Mutating a nanobody against a bacterial aldo-keto reductase

The target is an aldo-keto reductase from Bacilli, possibly one domain of the full protein. Its site consists of helices and adjoining loops, where aromatic and aliphatic side chains lie among acidic ones. The binder is a nanobody of 112 residues. All structures and binding effects described here are computed, and none has been measured.

Target sequence: MTLYDKFYLNDGTTLPHVGLGTVHIQGGKGIHQVHSALDVGYRVLDTATGYNNEGMVGEAVRSSSIPREQLYVSDKLPGLAHQYDKAIDLIQETLYRTGLDYFDKYLIHWPNPKEGLYVEAWQALVDAQKYGLIKTIGVSNVFT

Starting nanobody: EVQLVESGGGLVQAGGSLRLSCVASGITISDHLMAWYRQPPGNERDWVATIFRSRLNYADSVKGRFTVSRDNAKNTLYLQMNSLEPEDTATYYCWDWRSRIWGQGTLVTVSS

The two are predicted to dock like this:
């Protein structure tokens, strides 16, 4: 039995899937909580650097019996990284912290897109997508 | 200082094979996203393939014909090119995304 939710992709399509927000899940106990959620049908894991749990989420994914390609892991660009070089460093650091080879989705928090503050950071995500580090890139106007 | 040195290019008949090498210094390639690009005569550089940890990705035009790999002990990136076509004629470049350093390139010419 799975809970269903939908996400918009950068091409405008949607995915029906069950998503687990991890903001309140941390540490070694958190690995068990994630595995229990996977056991009942969750396949989408949402994390961010500000949740202080990327290491746990990554460990839960890597130690799961579910193949990586059947899981959908999303993360977010940390902080207010507007510059391209800073953004690529931060993307790489999120991969290091999680121990994952790629993310299925990666968001920029861009509260005022019309101001153009994140144009260079957006280009870093486009390049990361081209290189296979991120499957789907997107924009969020909320921190959670 | 980061340095990337490509080798293995040359003249090959269509349908043939070549293996390109990129020897790296100043970085440990297993920790980096490494890429191959190519620049056909008179054109811009085009992405060919990337390798990061266990993940390999290819441009559609080379899937099934080209294979990227690395030898961590030799700090060397490879591109195995099979079933070469005249459209594969280009200067091939090794690239490190983190340092944004390019090699000097190696020329591949595929004759019909």
């Amino acid at each position: 039995m799975t809970l269903y939710d939908k996400f918009y992709l950068n091409d405008g399509t949607t995915l029906p899937h069950v998503g687990l927000g991890t903001v309140h899940i941390q540490g070694g106990k958190g690995i068990h909580q994630v595995h229990s959620a996977l056991d009942v049908g969750y396949r989408v894991l949402d994390t961010a650097t500000g949740y202080n749990n990327e290491g746990m989420v990554g460990e839960a994914v890597r130690s799961s019996s579910i193949p990586r390609e059947q899981l959908y892991v999303s993360d977010k660009l940390p902080g207010l990284a507007h510059q391209y070089d800073k953004a690529i460093d931060l993307i790489q650091e999120t991969l290091y912290r999680t121990g994952l080879d790629y993310f299925d989705k990666y968001l920029i928090h861009w509260p005022n897109p019309k101001e153009g503050l994140y144009v260079e950071a957006w280009q870093a995500l486009v390049d990361a997508q081209k290189y296979g580090l991120i499957k789907t890139i997107g924009v969020s106007n909320v921190f959670t | 200082e980061v340095q990337l040195v490509e080798s293995g290019g040359g003249l090959v008949q269509a349908g043939g094979s070549l293996r390109l090498s990129c020897v790296a210094s100043g970085i440990t390639i297993s920790d980096h996203l490494m890429a191959w690009y190519r620049q056909p005569p008179g054109n811009e550089r085009d992405w060919v393939a990337t390798i990061f940890r266990s993940r390999l990705n290819y441009a559609d035009s080379v899937k099934g014909r080209f294979t990227v790999s690395r030898d961590n002990a030799k700090n060397t990136l490879y591109l195995q090119m099979n079933s070469l076509e005249p459209e594969d004629t280009a200067t091939y470049y090794c690239w490190d995304w983190r340092s944004r350093i390019w090699g000097q390139g190696t020329l591949v010419t595929v004759s019909s």

Numbering is sequential along each chain and follows no antibody scheme. In the starting model, the binder's Leu33, Tyr37, Trp47, Thr50 and Trp97 surround target Tyr131. CDR2 faces target Asp101, while CDR3 lies along the helix bearing target Tyr84 to Gln92. Each design is made from the incumbent, the best so far, and compared with it.

The first design is R53V+R98F. Binder Arg53 touches target Tyr96 and Asp101 and hydrogen bonds to the backbone of Leu95 and Leu100, while binder Arg98 hydrogen bonds to target Gln92. The predicted effect is strongly positive, and this becomes the incumbent. Val53 rests against Asp101 and Phe98 against Gln92. Elsewhere, binder Asn57 gains a hydrogen bond to the backbone of target Tyr131, and binder Arg100 a salt bridge to target Asp89. Nonpolar side chains may cover these patches at a lower desolvation cost than arginines, though neither mutation can be credited alone.

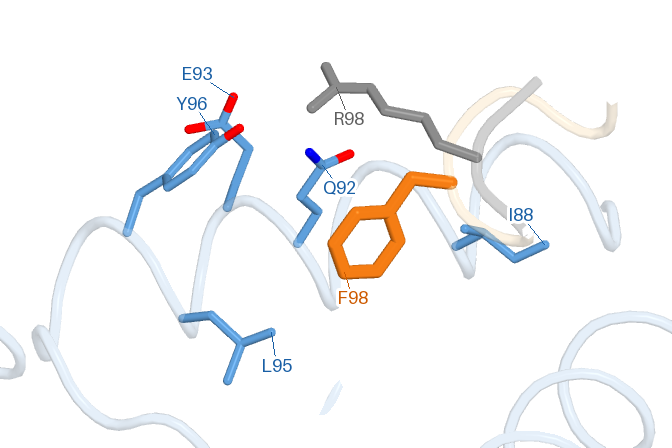
R98F beside target Ile88, Gln92 and Leu95, with the old side chain gray, the new one orange and target residues blue. Dashes in these pictures mark polar contacts in a single prediction; the text goes by what most predictions agree on, which may be fewer bonds.

S54R replaces a CDR2 serine that now only grazes target Asp101. The design ranks about level with the incumbent, which stays. Arg54 finds no lasting partner despite the nearby acid, so it probably points into solvent.

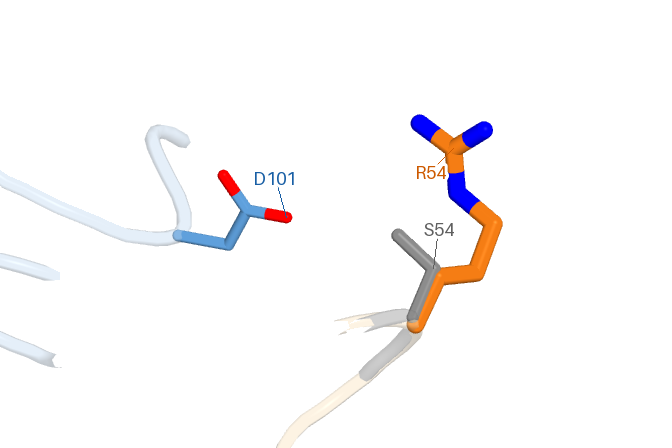
S54R near target Asp101.

In R55I, the outgoing binder arginine lies against target Tyr102 and hydrogen bonds to the backbone of Gly132. The calculation favors the mutation, and it is carried forward. Ile55 contacts target Gly132 and Leu133, and binder Asn57 moves its hydrogen bond from the backbone of target Tyr131 to that of Lys130. A branched hydrocarbon plausibly suits the greasy surface of Leu133 better than a charged group does.

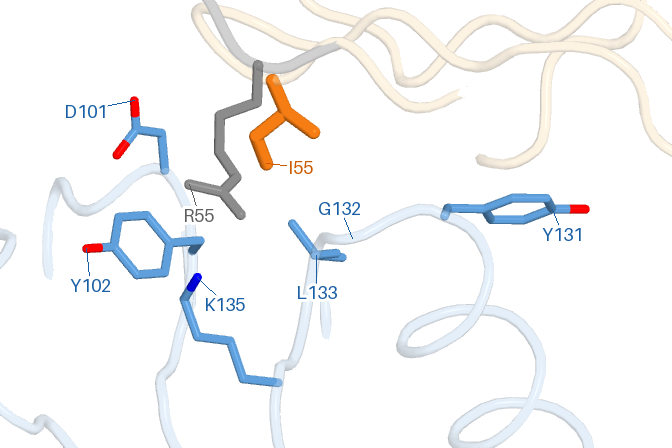
R55I with target Tyr102, Gly132 and Leu133.

W97F+F98R alters neighboring CDR3 residues. Trp97 hydrogen bonds to target Tyr84 and nestles among Ile88, Ala124, Asp127, Ala128 and Tyr131, while Phe98 covers target Gln92. The design ranks far lower, and no reliable binding pose emerges. Phenylalanine lacks both the reach and the NH donor of tryptophan, which may matter here, but the return of Arg98 could also contribute.

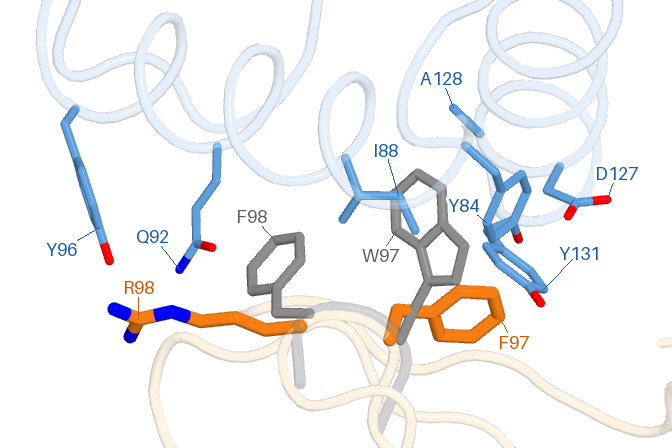
W97F+F98R on the incumbent's pose, with target Tyr84, Ile88, Gln92 and Tyr131.

Binder Arg100, mutated in R100Y, forms salt bridges with target Asp85 and Asp89 and leans on Ile88. The predicted effect is strongly negative, and the nanobody cannot be placed with confidence. Tyrosine could still cover a hydrophobic surface, but it offers the aspartates no countercharge, which is the likely problem.

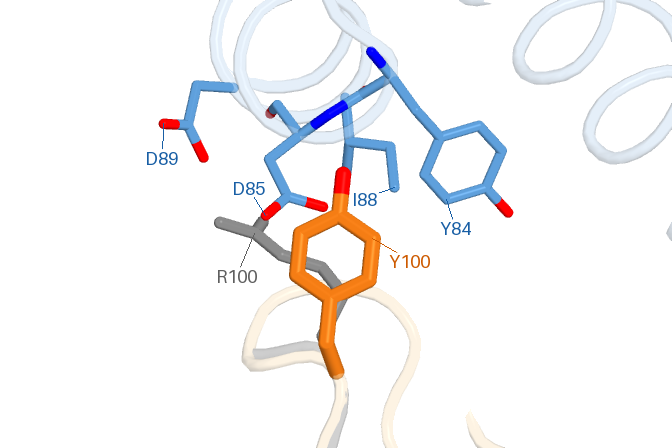
R100Y on the incumbent's pose, with target Asp85, Ile88 and Asp89.

S54G removes the binder side chain that brushes target Asp101. The calculation strongly disfavors it and leaves the pose uncertain. So marginal a contact does not explain this. Since arginine is tolerated here, the flexibility of glycine may be unsettling CDR2.

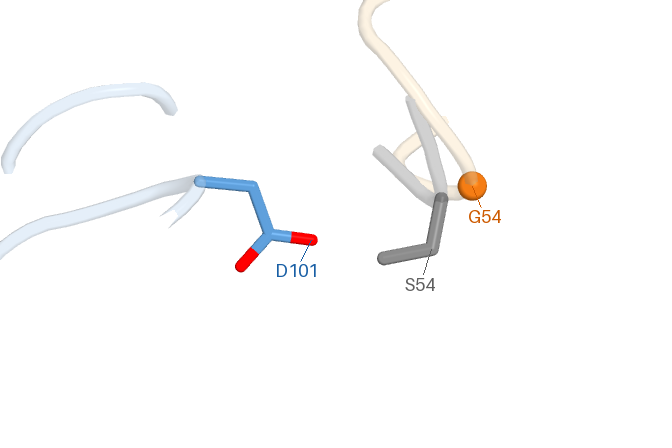
S54G on the incumbent's pose, near target Asp101.

N57L+F98L introduces leucine twice. Binder Asn57 touches target Tyr131 and hydrogen bonds to the Lys130 backbone, and binder Phe98 sits on target Gln92. This design ranks much lower, without a dependable pose. Leucine can supply neither the amide's hydrogen bond nor the ring's flat face, and either loss might be responsible.

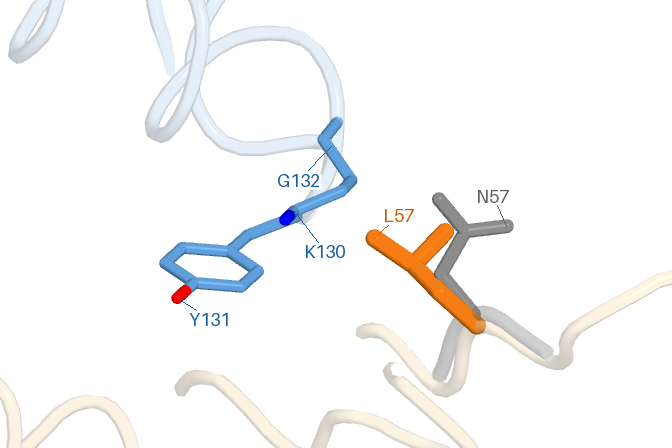
N57L on the incumbent's pose, with target Lys130, Tyr131 and Gly132.

V53I adds one carbon to the binder valine resting on target Asp101. The predicted effect is roughly neutral, so valine is kept. Ile53 makes the same contact, which suggests that the extra carbon finds nothing useful to cover.

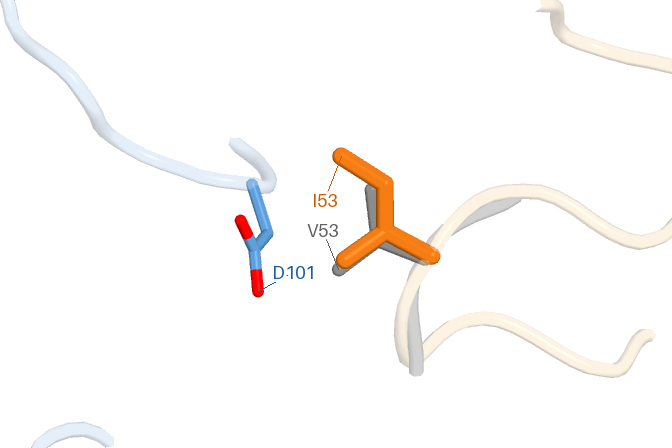
V53I beside target Asp101.

In N57S+F98I, the binder gives up the amide that bonds to the backbone of target Lys130 and the ring over Gln92. The pair is heavily disfavored by the calculation, and no trustworthy complex forms. Serine is polar but may be too short to reach the backbone, and isoleucine may fit poorly where a ring lay. The two effects cannot be separated.

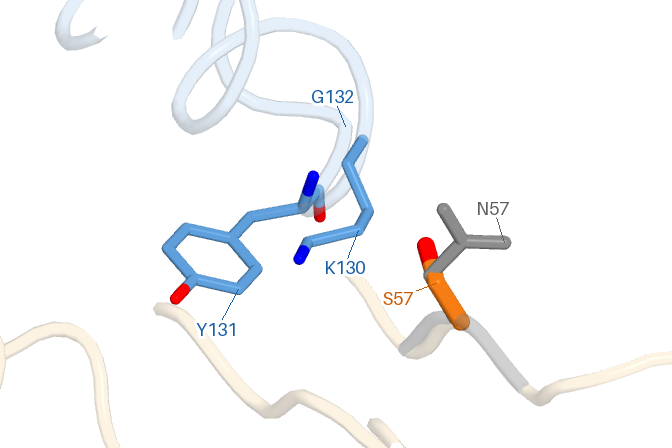
N57S on the incumbent's pose, with target Lys130, Tyr131 and Gly132.

L33I+R100L changes the CDR1 leucine that touches target Tyr131 and Leu133, along with the arginine paired with target Asp85 and Asp89. It ranks far below the incumbent and has no well-defined pose. Losing the charge would fit the R100Y result, although the different branching of Ile33 may carry its own cost.

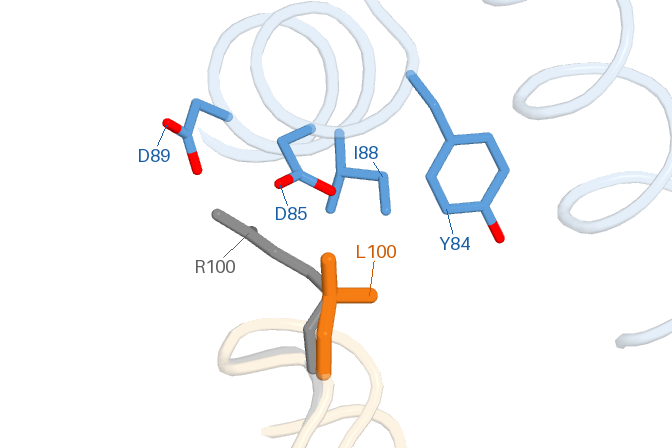
R100L on the incumbent's pose, with target Asp85, Ile88 and Asp89.

F98Y adds a hydroxyl to the binder ring lying on target Gln92. The predicted effect is large and negative, with no secure placement. The hydroxyl may crowd the helix or be buried without a partner. Polarity alone is a weak explanation, because the starting design has a pose with the more flexible Arg98.

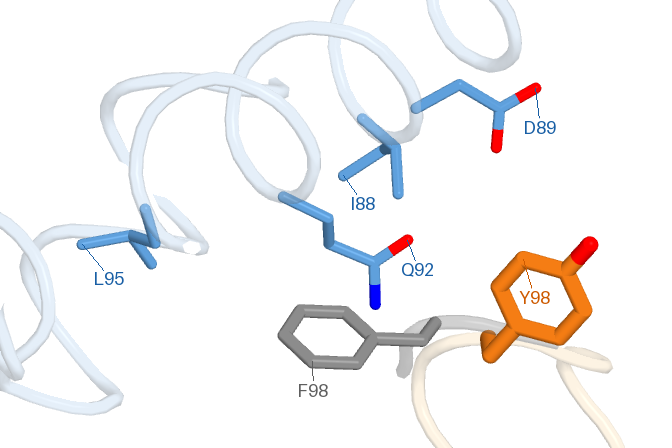
F98Y with target Ile88, Asp89, Gln92 and Leu95.

F52Y+S54G acts within CDR2, where Phe52 contacts target Leu95, Asp101 and Leu133 and Ser54 skims Asp101. The design ranks much lower and yields no convincing pose. Because S54G does the same by itself, the result says little about tyrosine at position 52.

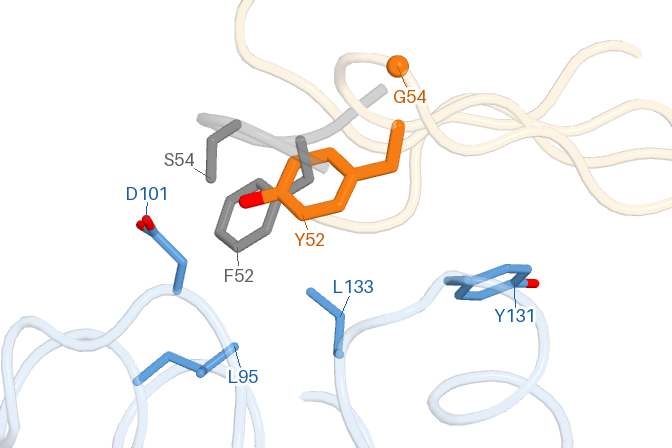
F52Y+S54G with target Leu95, Asp101 and Leu133.

L33M+W97M puts methionine in place of two binder residues that touch target Tyr131, one of which, Trp97, also bonds to Tyr84. The calculation strongly disfavors the combination, and the binding mode is unresolved. A flexible chain probably replaces a broad, rigid indole poorly, but Met33 may share the blame.

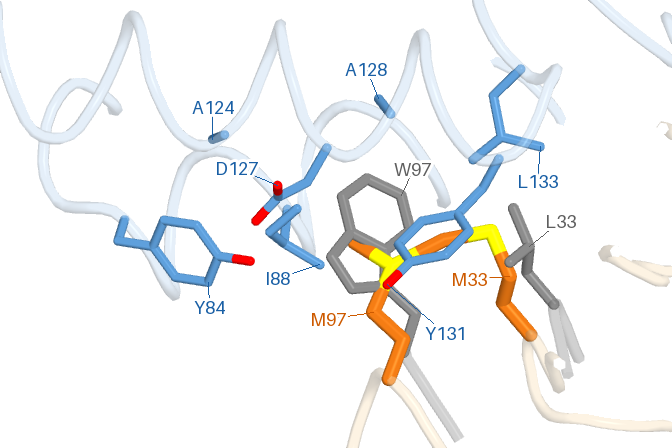
L33M+W97M with target Tyr84, Ile88, Tyr131 and Leu133.

L33V shortens the binder side chain that meets target Tyr131 and Leu133. The design ranks far lower. Val33 keeps both contacts, and binder Phe98 newly reaches target Ile88 and Leu133. However, binder Tyr37 and Trp47 no longer pack against Tyr131, and binder Ile55 leaves Leu133. The smaller residue seems to shift the interface, loosening the enclosure of Tyr131.

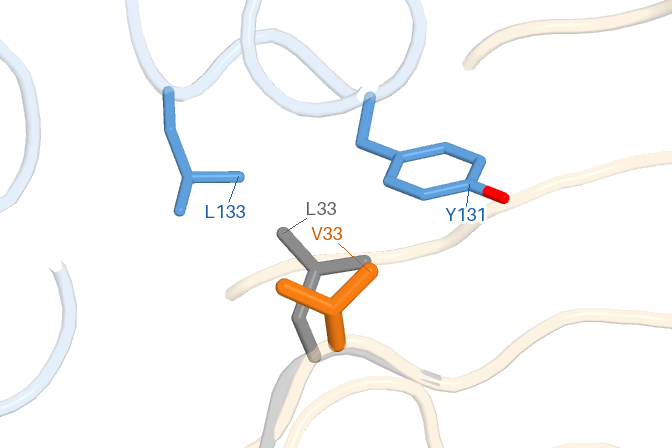
L33V with target Tyr131 and Leu133.

S54D+F98K brings charges to the binder serine at the edge of target Asp101 and the phenylalanine on Gln92. Its predicted effect is strongly negative, and no pose can be assigned with confidence. Asp54 might be repelled by Asp101, and Lys98 gives up aromatic packing, but neither is tested alone.

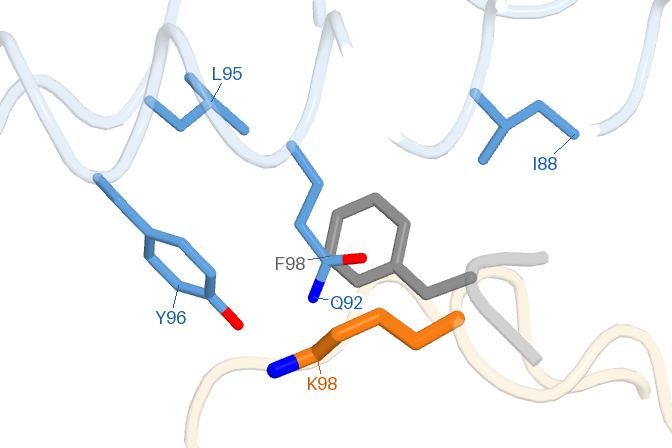
F98K on the incumbent's pose, with target Ile88, Gln92 and Leu95.

In L33S+F52T, small polar residues replace binder Leu33 and Phe52, which share target Leu133 and also touch Tyr131 and Leu95, respectively. The pair is strongly disfavored by the calculation and lacks a reliable pose. Together the mutations probably strip away much of the cover over this hydrophobic patch.

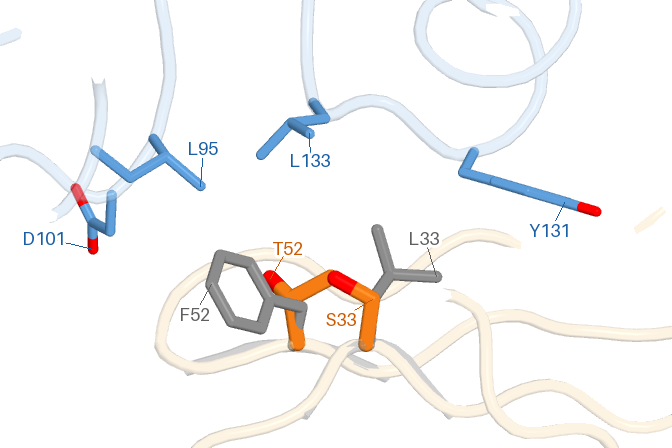
L33S+F52T on the incumbent's pose, with target Leu95, Tyr131 and Leu133.

V53F+I55V enlarges the binder residue on target Asp101 and trims the one on Gly132 and Leu133. The design ranks lower, and the incumbent stands. Phe53 still touches Asp101, while Val55 contacts target Asp101, Tyr102 and Gly132 but misses Leu133. Binder Ser54 gains a backbone hydrogen bond with Asp101, and binder Trp97 reaches Leu133. These gains may not repay the lost contact of Ile55, though the bulk of Phe53 could equally be the cause.

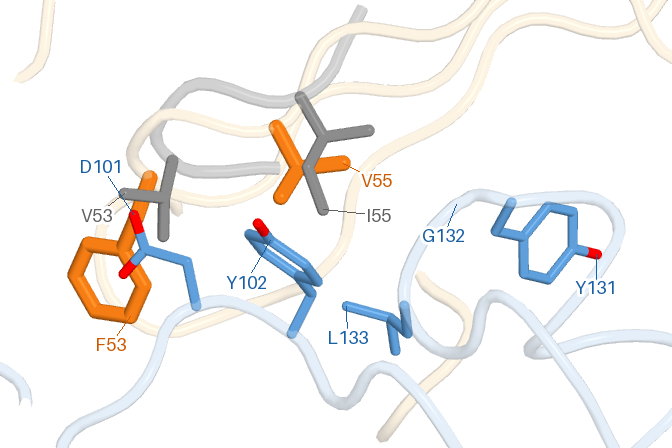
V53F+I55V with target Asp101, Tyr102, Gly132 and Leu133.

The best design overall is R53V+R55I+R98F, which ranks far above the start and has a confidently predicted interface.

Final nanobody: EVQLVESGGGLVQAGGSLRLSCVASGITISDHLMAWYRQPPGNERDWVATIFVSILNYADSVKGRFTVSRDNAKNTLYLQMNSLEPEDTATYYCWDWFSRIWGQGTLVTVSS

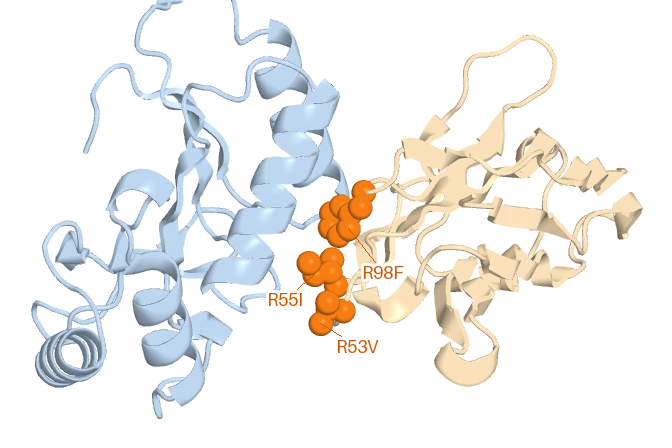
The final complex, with the target pale blue, the binder pale orange and the mutated side chains as orange spheres.

The predictions favor a binder that encloses target Tyr131 and covers Leu133. In the final model, binder Leu33, Tyr37, Trp47, Thr50, Asn57 and Trp97 surround the tyrosine, and binder Tyr37 and Trp95 hydrogen bond to it. Binder Leu33, Phe52 and Ile55 supply the hydrophobic cover for Leu133. Along the helix from target Tyr84 to Gln92, the preferred binder residues are tryptophan at 97, phenylalanine at 98 and arginine at 100, whose charge meets both aspartates. The cases for Phe52, Asn57 and Trp97 rest on their contacts and on paired mutations, so they are less certain.

At the CDR2 edge, the calculation accepts valine or isoleucine at 53 and serine or arginine at 54. It argues against shortening Leu33, placing glycine at 54, adding a hydroxyl to Phe98 or trading Arg100 for an uncharged residue. Positive charge appears most useful where it forms defined salt bridges, with closely fitting nonpolar side chains preferred over the hydrophobic patches.